Student: The target is the Zn-finger domain of a CDGSH type-containing protein from Actinomycetes.

Target sequence: MTSIITPYEDGPLIVRGDFELRTPEGEPIDAARDTIALCRCGRSADKPFCDGTHKTFRFKAGTGRDHPPARPGDPQDA

Starting minibinder: SKNPNFDFRGNVEYVRGQVEQFIDTLESLPRPDRRKLRRILRLRRRLYRQIRRGQYRRGRRTFNRIFDLVEEILAEQ

In silico complex, binder last:
Amino acid sequence: MTSIITPYEDGPLIVRGDFELRTPEGEPIDAARDTIALCRCGRSADKPFCDGTHKTFRFKAGTGRDHPPARPGDPQDA
Amino acid sequence: SKNPNFDFRGNVEYVRGQVEQFIDTLESLPRPDRRKLRRILRLRRRLYRQIRRGQYRRGRRTFNRIFDLVEEILAEQ
């Protein structure tokens, strides 16, 4: 059972696979698909989900290349 | 993958937001499958018409077709 989380450059966290979303109280948050987009820039009107209403200027959010492993490669697995 | 128990009618804002966000993400890819992306854009128009007319059973099916294509495009990256 694997979940993949991909940060798109200057965009959302896209989550695919087997996962659960829960409130801090532990209550399930429903989602229609096993593929969702979560907001990371804080502008969505439907948090925690991205809704495309945010258009941050030059918000810089990398794809993971700015956090390399201790060597030799980029982080692809947790 | 679909959640058959998802309350589509009660969560139209979620539906719109996810559709718009994924289209934006797909349009930003360096080499998106343009044929599938164009199909998604046509299905988006159909989906919003179905929601506007209260055709939620049809809207749910259209939404799932959109996300089947979204997931295919993402798996190809």
């Amino acid at each position: 059972m694997t979940s993949i989380i991909t940060p798109y450059e200057d965009g959302p966290l896209i989550v695919r696979g087997d996962f659960e979303l829960r409130t801090p109280e532990g209550e399930p948050i429903d989602a229609a698909r096993d593929t969702i987009a979560l907001c990371r820039c804080g502008r969505s009107a439907d948090k925690p989900f991205c809704d495309g209403t945010h258009k941050t200027f030059r918000f810089k959010a990398g794809t993971g290349r700015d956090h390399p492993p201790a060597r030799p490669g980029d982080p692809q697995d947790a | 993958s679909k959640n058959p128990n998802f309350d589509f009618r009660g969560n139209v804002e979620y539906v719109r937001g996810q559709v718009e966000q994924f289209i934006d993400t797909l349009e930003s890819l360096p080499r998106p499958d343009r044929r599938k992306l164009r199909r998604i854009l046509r299905l988006r128009r159909r989906l919003y018409r179905q929601i506007r007319r209260g055709q939620y059973r049809r809207g749910r099916r259209t939404f799932n077709r959109i996300f089947d294509l979204v997931e295919e495009i993402l798996a190809e990256q």

All structures and outcomes here are predictions, with no binding measurements behind them.

What does Ser1→Glu + Phe6→Val + Asp68→Gln + Glu71→Gln do to the binder?

Tutor: It ranks worse than the start. Binder Asp68 and Glu71, in helix 3, form salt bridges with target Arg33, which neutral glutamine cannot do. That may be the cost, but two contacting loop residues change too, and the variant has no reliable pose.

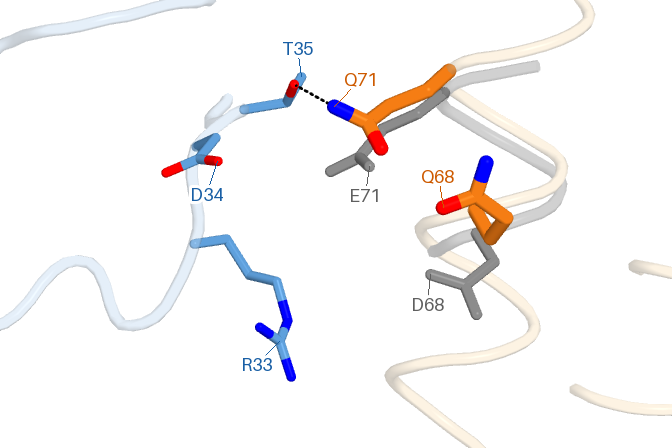
Glu71→Gln and Asp68→Gln beside target Arg33, Asp34 and Thr35, with old side chains gray, new ones orange and target residues blue. Here and below, any dashes link polar atoms that lie close in one sampled model; the text goes by what most predictions agree on, which may be fewer bonds.

Student: And Lys2→Ile + Asn3→Leu, in the opening loop?

Tutor: This comes out behind in the prediction. Binder Lys2 rests against target Arg33, and Asn3 hydrogen-bonds to target Asp30 and the backbone at Ala31 and Ala32. The new contacts are uncertain, but leucine's side chain cannot hydrogen-bond.

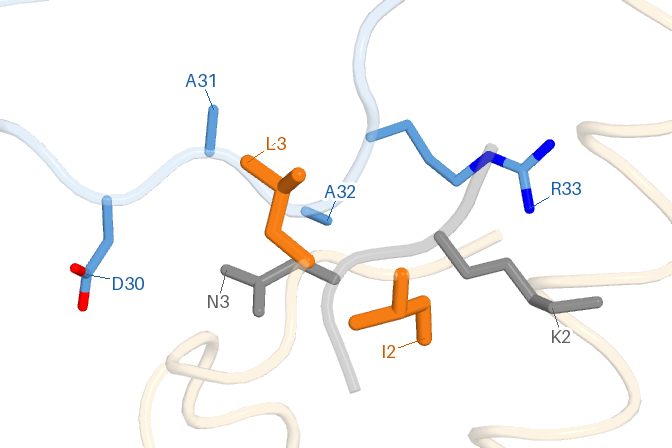
Asn3→Leu and Lys2→Ile beside target Asp30 through Arg33.

Student: What about Glu13→Asn + Phe67→Asp?

Tutor: The pair is predicted to be harmful. Binder Glu13, in helix 1, only grazes target Asp46, whereas Phe67, in helix 3, lies against target Arg33. Losing that ring seems the likelier cost, though no trustworthy pose confirms it.

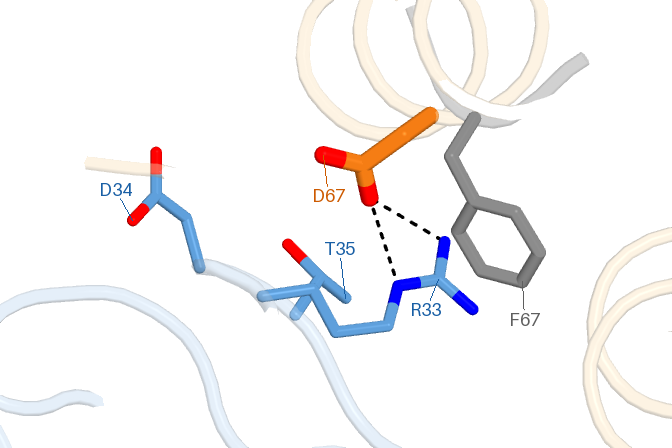
Phe67→Asp beside target Arg33, Asp34 and Thr35.

Student: Lys2→Ser + Gln18→Ile?

Tutor: That is computed to be unfavorable. Binder Gln18, in helix 1, hydrogen-bonds to the target backbone at Ala37 and Cys50, and isoleucine has no amide to do so. The variant's placement is unclear, and the serine may share the blame.

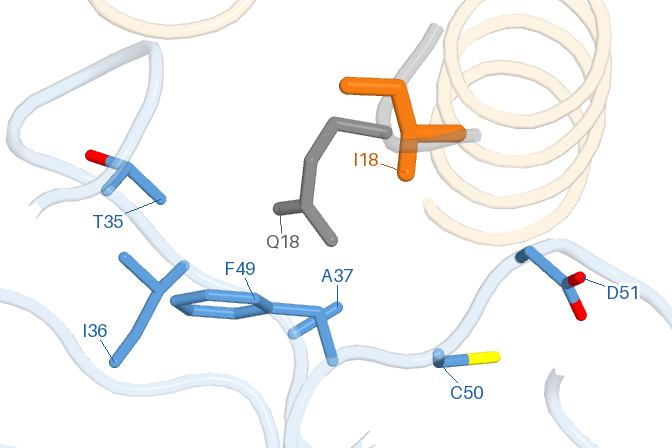
Gln18→Ile near target Ala37, Phe49 and Cys50.

Student: How does Asn64→Leu + Glu71→Ile fare?

Tutor: It ranks worse, so the start remains the running best. Both original helix 3 residues make polar contacts with target Arg33, and Glu71 also hydrogen-bonds to target Thr35. Hydrocarbon side chains presumably forfeit these, although the new geometry is doubtful.

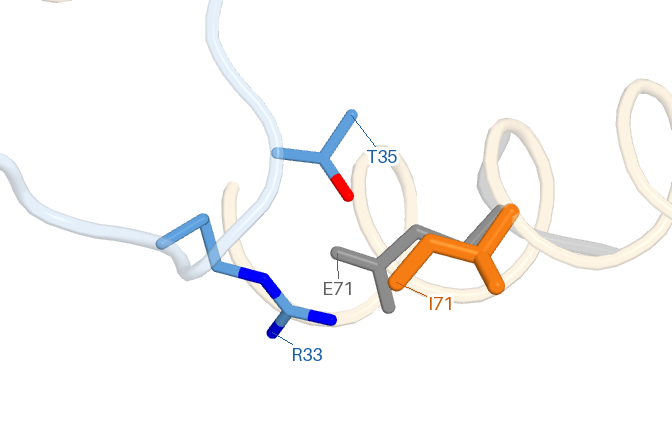
Glu71→Ile, laid onto the earlier design's pose, beside target Arg33 and Thr35.

Student: And Lys2→Asp + Glu13→Arg?

Tutor: This comes out ahead and becomes the running best. Binder Arg13 meets target Asp46 and hydrogen-bonds to the backbone of Ala45, while binder Asp2 hardly reaches target Arg33. Each replacement removes a like-charge pairing, so either could help. Elsewhere, binder Gln21 gains a hydrogen bond to target His54, and Asn3 loses its bond to target Asp30.

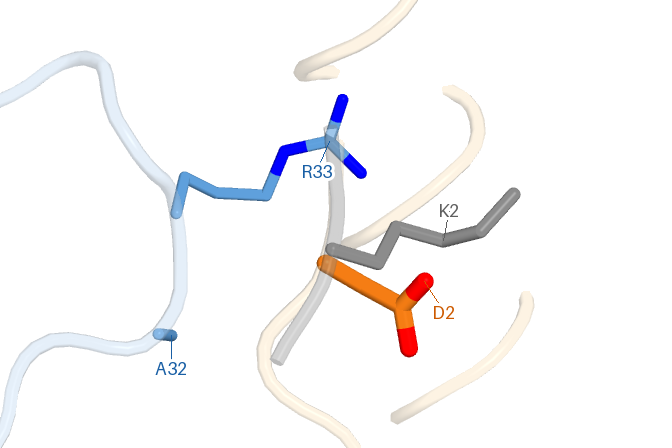
Lys2→Asp beside target Ala32 and Arg33.

Student: From there, what does Gln21→Leu + Glu71→His do?

Tutor: It is predicted to be deleterious. In helix 1, binder Gln21 touches target Pro12, Ala37 and Cys50 and hydrogen-bonds to Gly52 and His54; leucine keeps only Cys50. Binder His71 leaves target Arg33 and Thr35 for Arg16, and Ser1 loses its bonds to target Asp34. These polar losses plausibly add up.

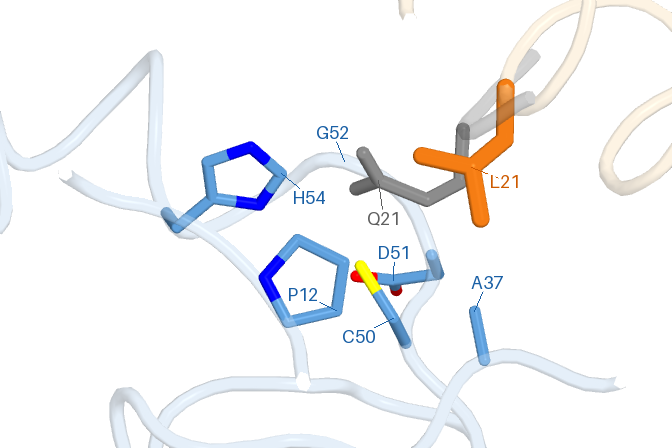
Gln21→Leu near target Pro12, Cys50, Gly52 and His54.

Student: What of Asp2→Ser + Asp24→Thr + Phe63→Lys + Phe67→His?

Tutor: The set ranks worse. Binder Asp24, in helix 1, forms a salt bridge with target Lys55, and both helix 3 phenylalanines contact target Arg33. Threonine lacks the charge, and lysine might repel the arginine, but there is no dependable pose to check.

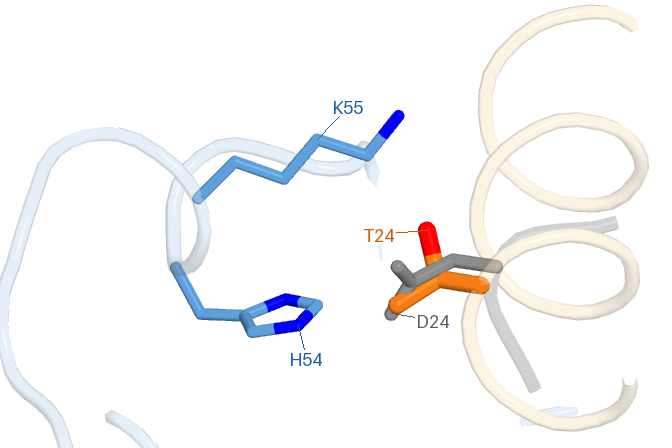
Asp24→Thr beside target His54 and Lys55.

Student: And Asp24→Gly + Phe67→Lys?

Tutor: This falls far behind in the prediction. Glycine cannot pair with target Lys55 and tends to loosen helices, while lysine would bring positive charge toward target Arg33. Both explanations are inferences, since the variant cannot be placed with confidence.

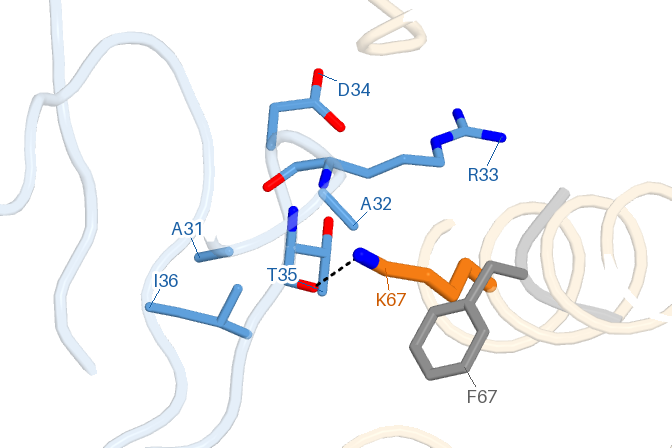
Phe67→Lys beside target Ala31 through Ile36.

Student: How about Gln21→Tyr + Thr25→Leu, both in helix 1?

Tutor: That round is computed to be unfavorable. Binder Leu25 touches target Tyr8 and Ile14, as threonine does. Tyr21 keeps glutamine's packing but not its hydrogen bonds. Binder Arg13 and Gln18 also lose bonds to target Ala45 and Ala37, respectively, perhaps because the added bulk shifts the helix.

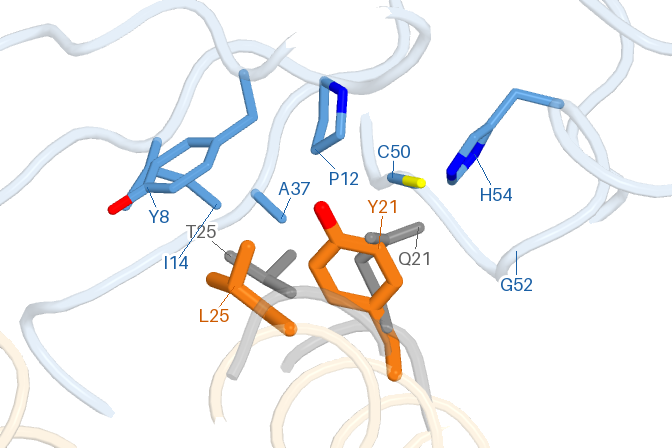
Gln21→Tyr and Thr25→Leu near target Tyr8, Ile14, Cys50 and His54.

Student: What about Asp2→Gln + Gln21→Ala?

Tutor: It ranks better, and both replacements carry forward. Binder Gln2 settles against target Arg33, Ala21 touches only target Cys50, and Asp24 gains a hydrogen bond to target His54. So Gln21's hydrogen bonds are dispensable here. A small residue may let the helix sit better, though position 2 could also contribute.

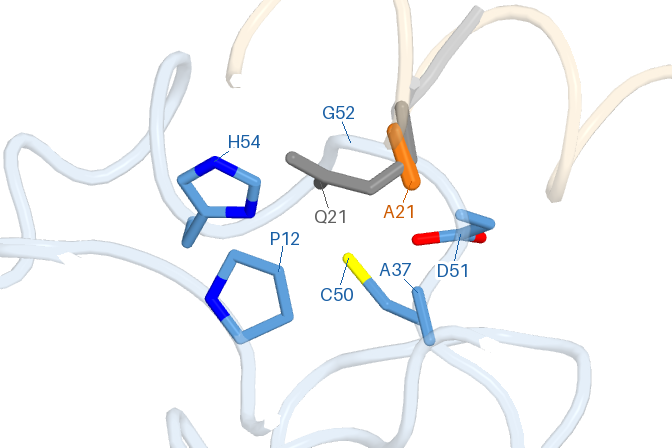
Gln21→Ala near target Pro12, Cys50 and His54.

Student: And Asp24→Glu + Thr25→Ile + Phe67→Tyr + Leu74→Gln?

Tutor: Together they are predicted to be strongly harmful. Binder Glu24 keeps the charge but loses the salt bridge to target Lys55. In helix 3, Gln74 only brushes target Arg16, where leucine packs. Ile25 and Tyr67 add contacts with target Pro12 and Thr35, respectively, apparently without compensating.

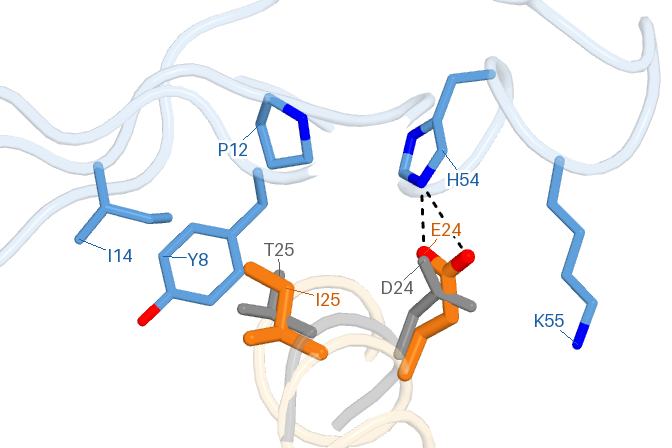
Thr25→Ile and Asp24→Glu near target Tyr8, Pro12, His54 and Lys55.

Student: Ala21→Phe + Phe22→His?

Tutor: This ranks far worse. Binder Phe21 reaches more of the target, but His22 loses phenylalanine's contact with target Ile14, and Gln18 loses its bond to target Cys50. Crowding at 21 and polarity on a hydrophobic patch at 22 are both plausible causes.

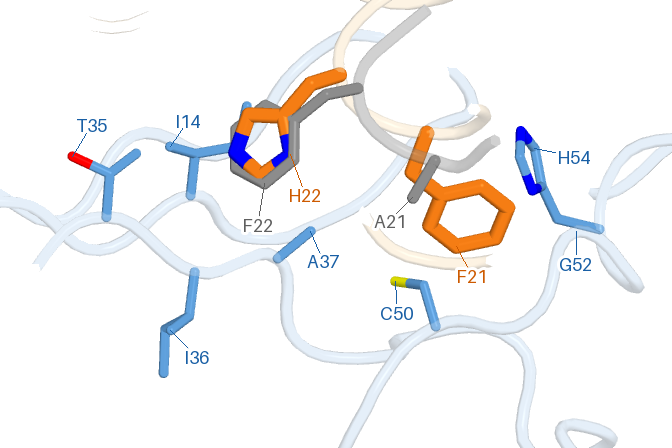
Ala21→Phe and Phe22→His near target Ile14, Ala37, Cys50 and His54.

Student: What happens with Phe22→Leu + Asn64→His + Phe67→Met + Val70→Ile?

Tutor: The set is predicted to be about neutral, and the running best stays. Binder Leu22 retains target Ile14 and Ala37 but gives up Thr35 and Ile36. Binder His64 still hydrogen-bonds to target Arg33, Met67 still lies against it, and position 70 makes no steady contact either way. The main roles seem preserved.

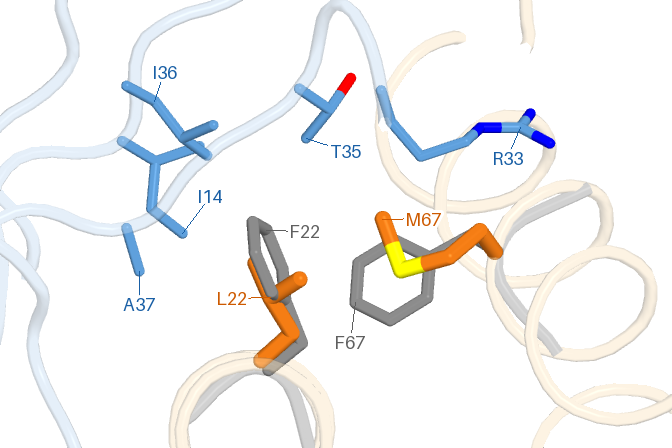
Phe22→Leu and Phe67→Met near target Ile14, Arg33, Thr35 and Ala37.

Student: And Gln2→Tyr + Asn3→Val + Gln18→Glu + Phe22→Leu?

Tutor: That is computed to be highly unfavorable. The binder's opening loop loses its hydrogen bonds to target Ala31, Ala32 and Asp34. Binder Glu18, lacking glutamine's donor group, drops the bond to target Cys50, and Leu22 touches only target Ile14. Leucine appears tolerated in the previous round, so suspicion falls on the others.

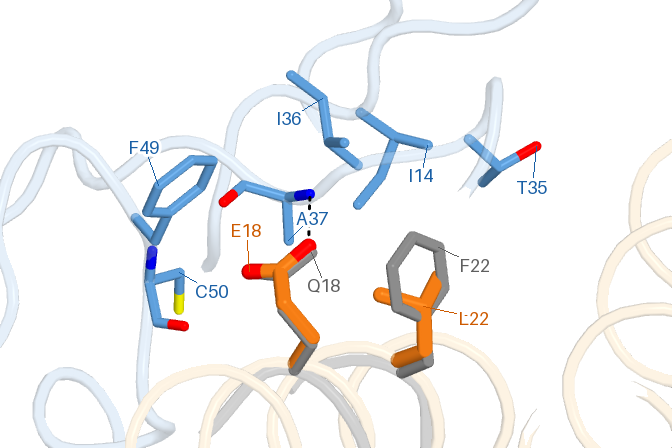
Gln18→Glu and Phe22→Leu near target Ile14, Ala37, Phe49 and Cys50.

Student: What about Phe22→Leu + Thr25→Val + Arg52→Glu + Glu71→Asp?

Tutor: This is predicted to be beneficial, and all four are kept. Binder Val25 adds target Pro12 to Tyr8 and Ile14, plausibly suiting that nonpolar patch, and binder Leu22 holds target Ile14 and Ala37. Binder Asp71 keeps the bonds to target Arg33 and Thr35, still close to the like-charged Asp34. Position 52, in helix 2, has no steady target contact, so contacts cannot explain any effect there. No single replacement can take the credit.

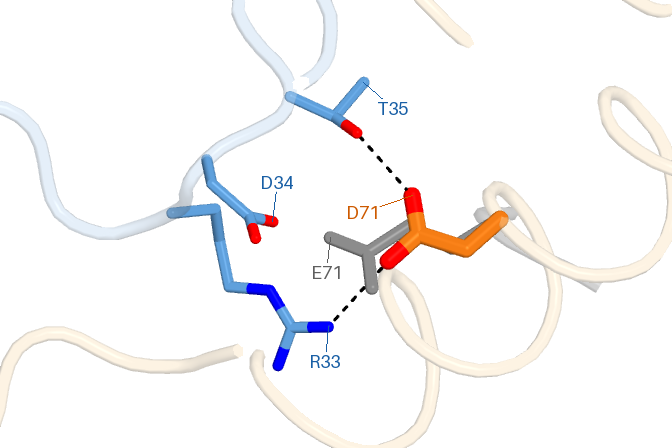
Glu71→Asp beside target Arg33, Asp34 and Thr35.

Student: Which design is best overall?

Tutor: That one, which ranks far better than the start. It carries Lys2→Gln + Glu13→Arg + Gln21→Ala + Phe22→Leu + Thr25→Val + Arg52→Glu + Glu71→Asp.

Its sequence: SQNPNFDFRGNVRYVRGQVEALIDVLESLPRPDRRKLRRILRLRRRLYRQIERGQYRRGRRTFNRIFDLVDEILAEQ

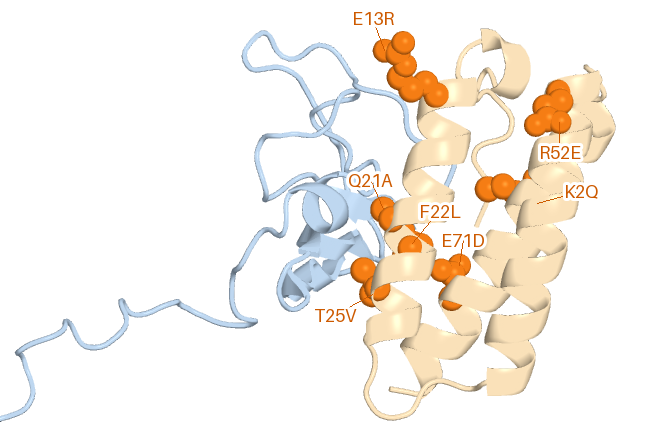
The final complex, target pale blue and binder pale orange, with side chains that differ from the start as orange spheres.

Student: So what does this target want from a binder?

Tutor: The replacements come in groups, so each preference is an inference. The predictions favor surrounding target Arg33 with acids at binder positions 68 and 71, a hydrogen-bonding residue at 64, and hydrophobic side chains at 63 and 67. They also favor keeping binder Ser1, Asn3, Tyr14 and Gln18 bonded to the target backbone, Arg13 beside target Asp46, Asp24 paired with target Lys55, and Leu74 against target Arg16.

Along helix 1, they favor a small residue at 21 and moderate nonpolar ones at 22 and 25. Designs tend to rank worse with bulk at 21, histidine at 22, charge at 63 or 67, or hydrocarbon in place of the polar groups at 3, 18, 64 and 71.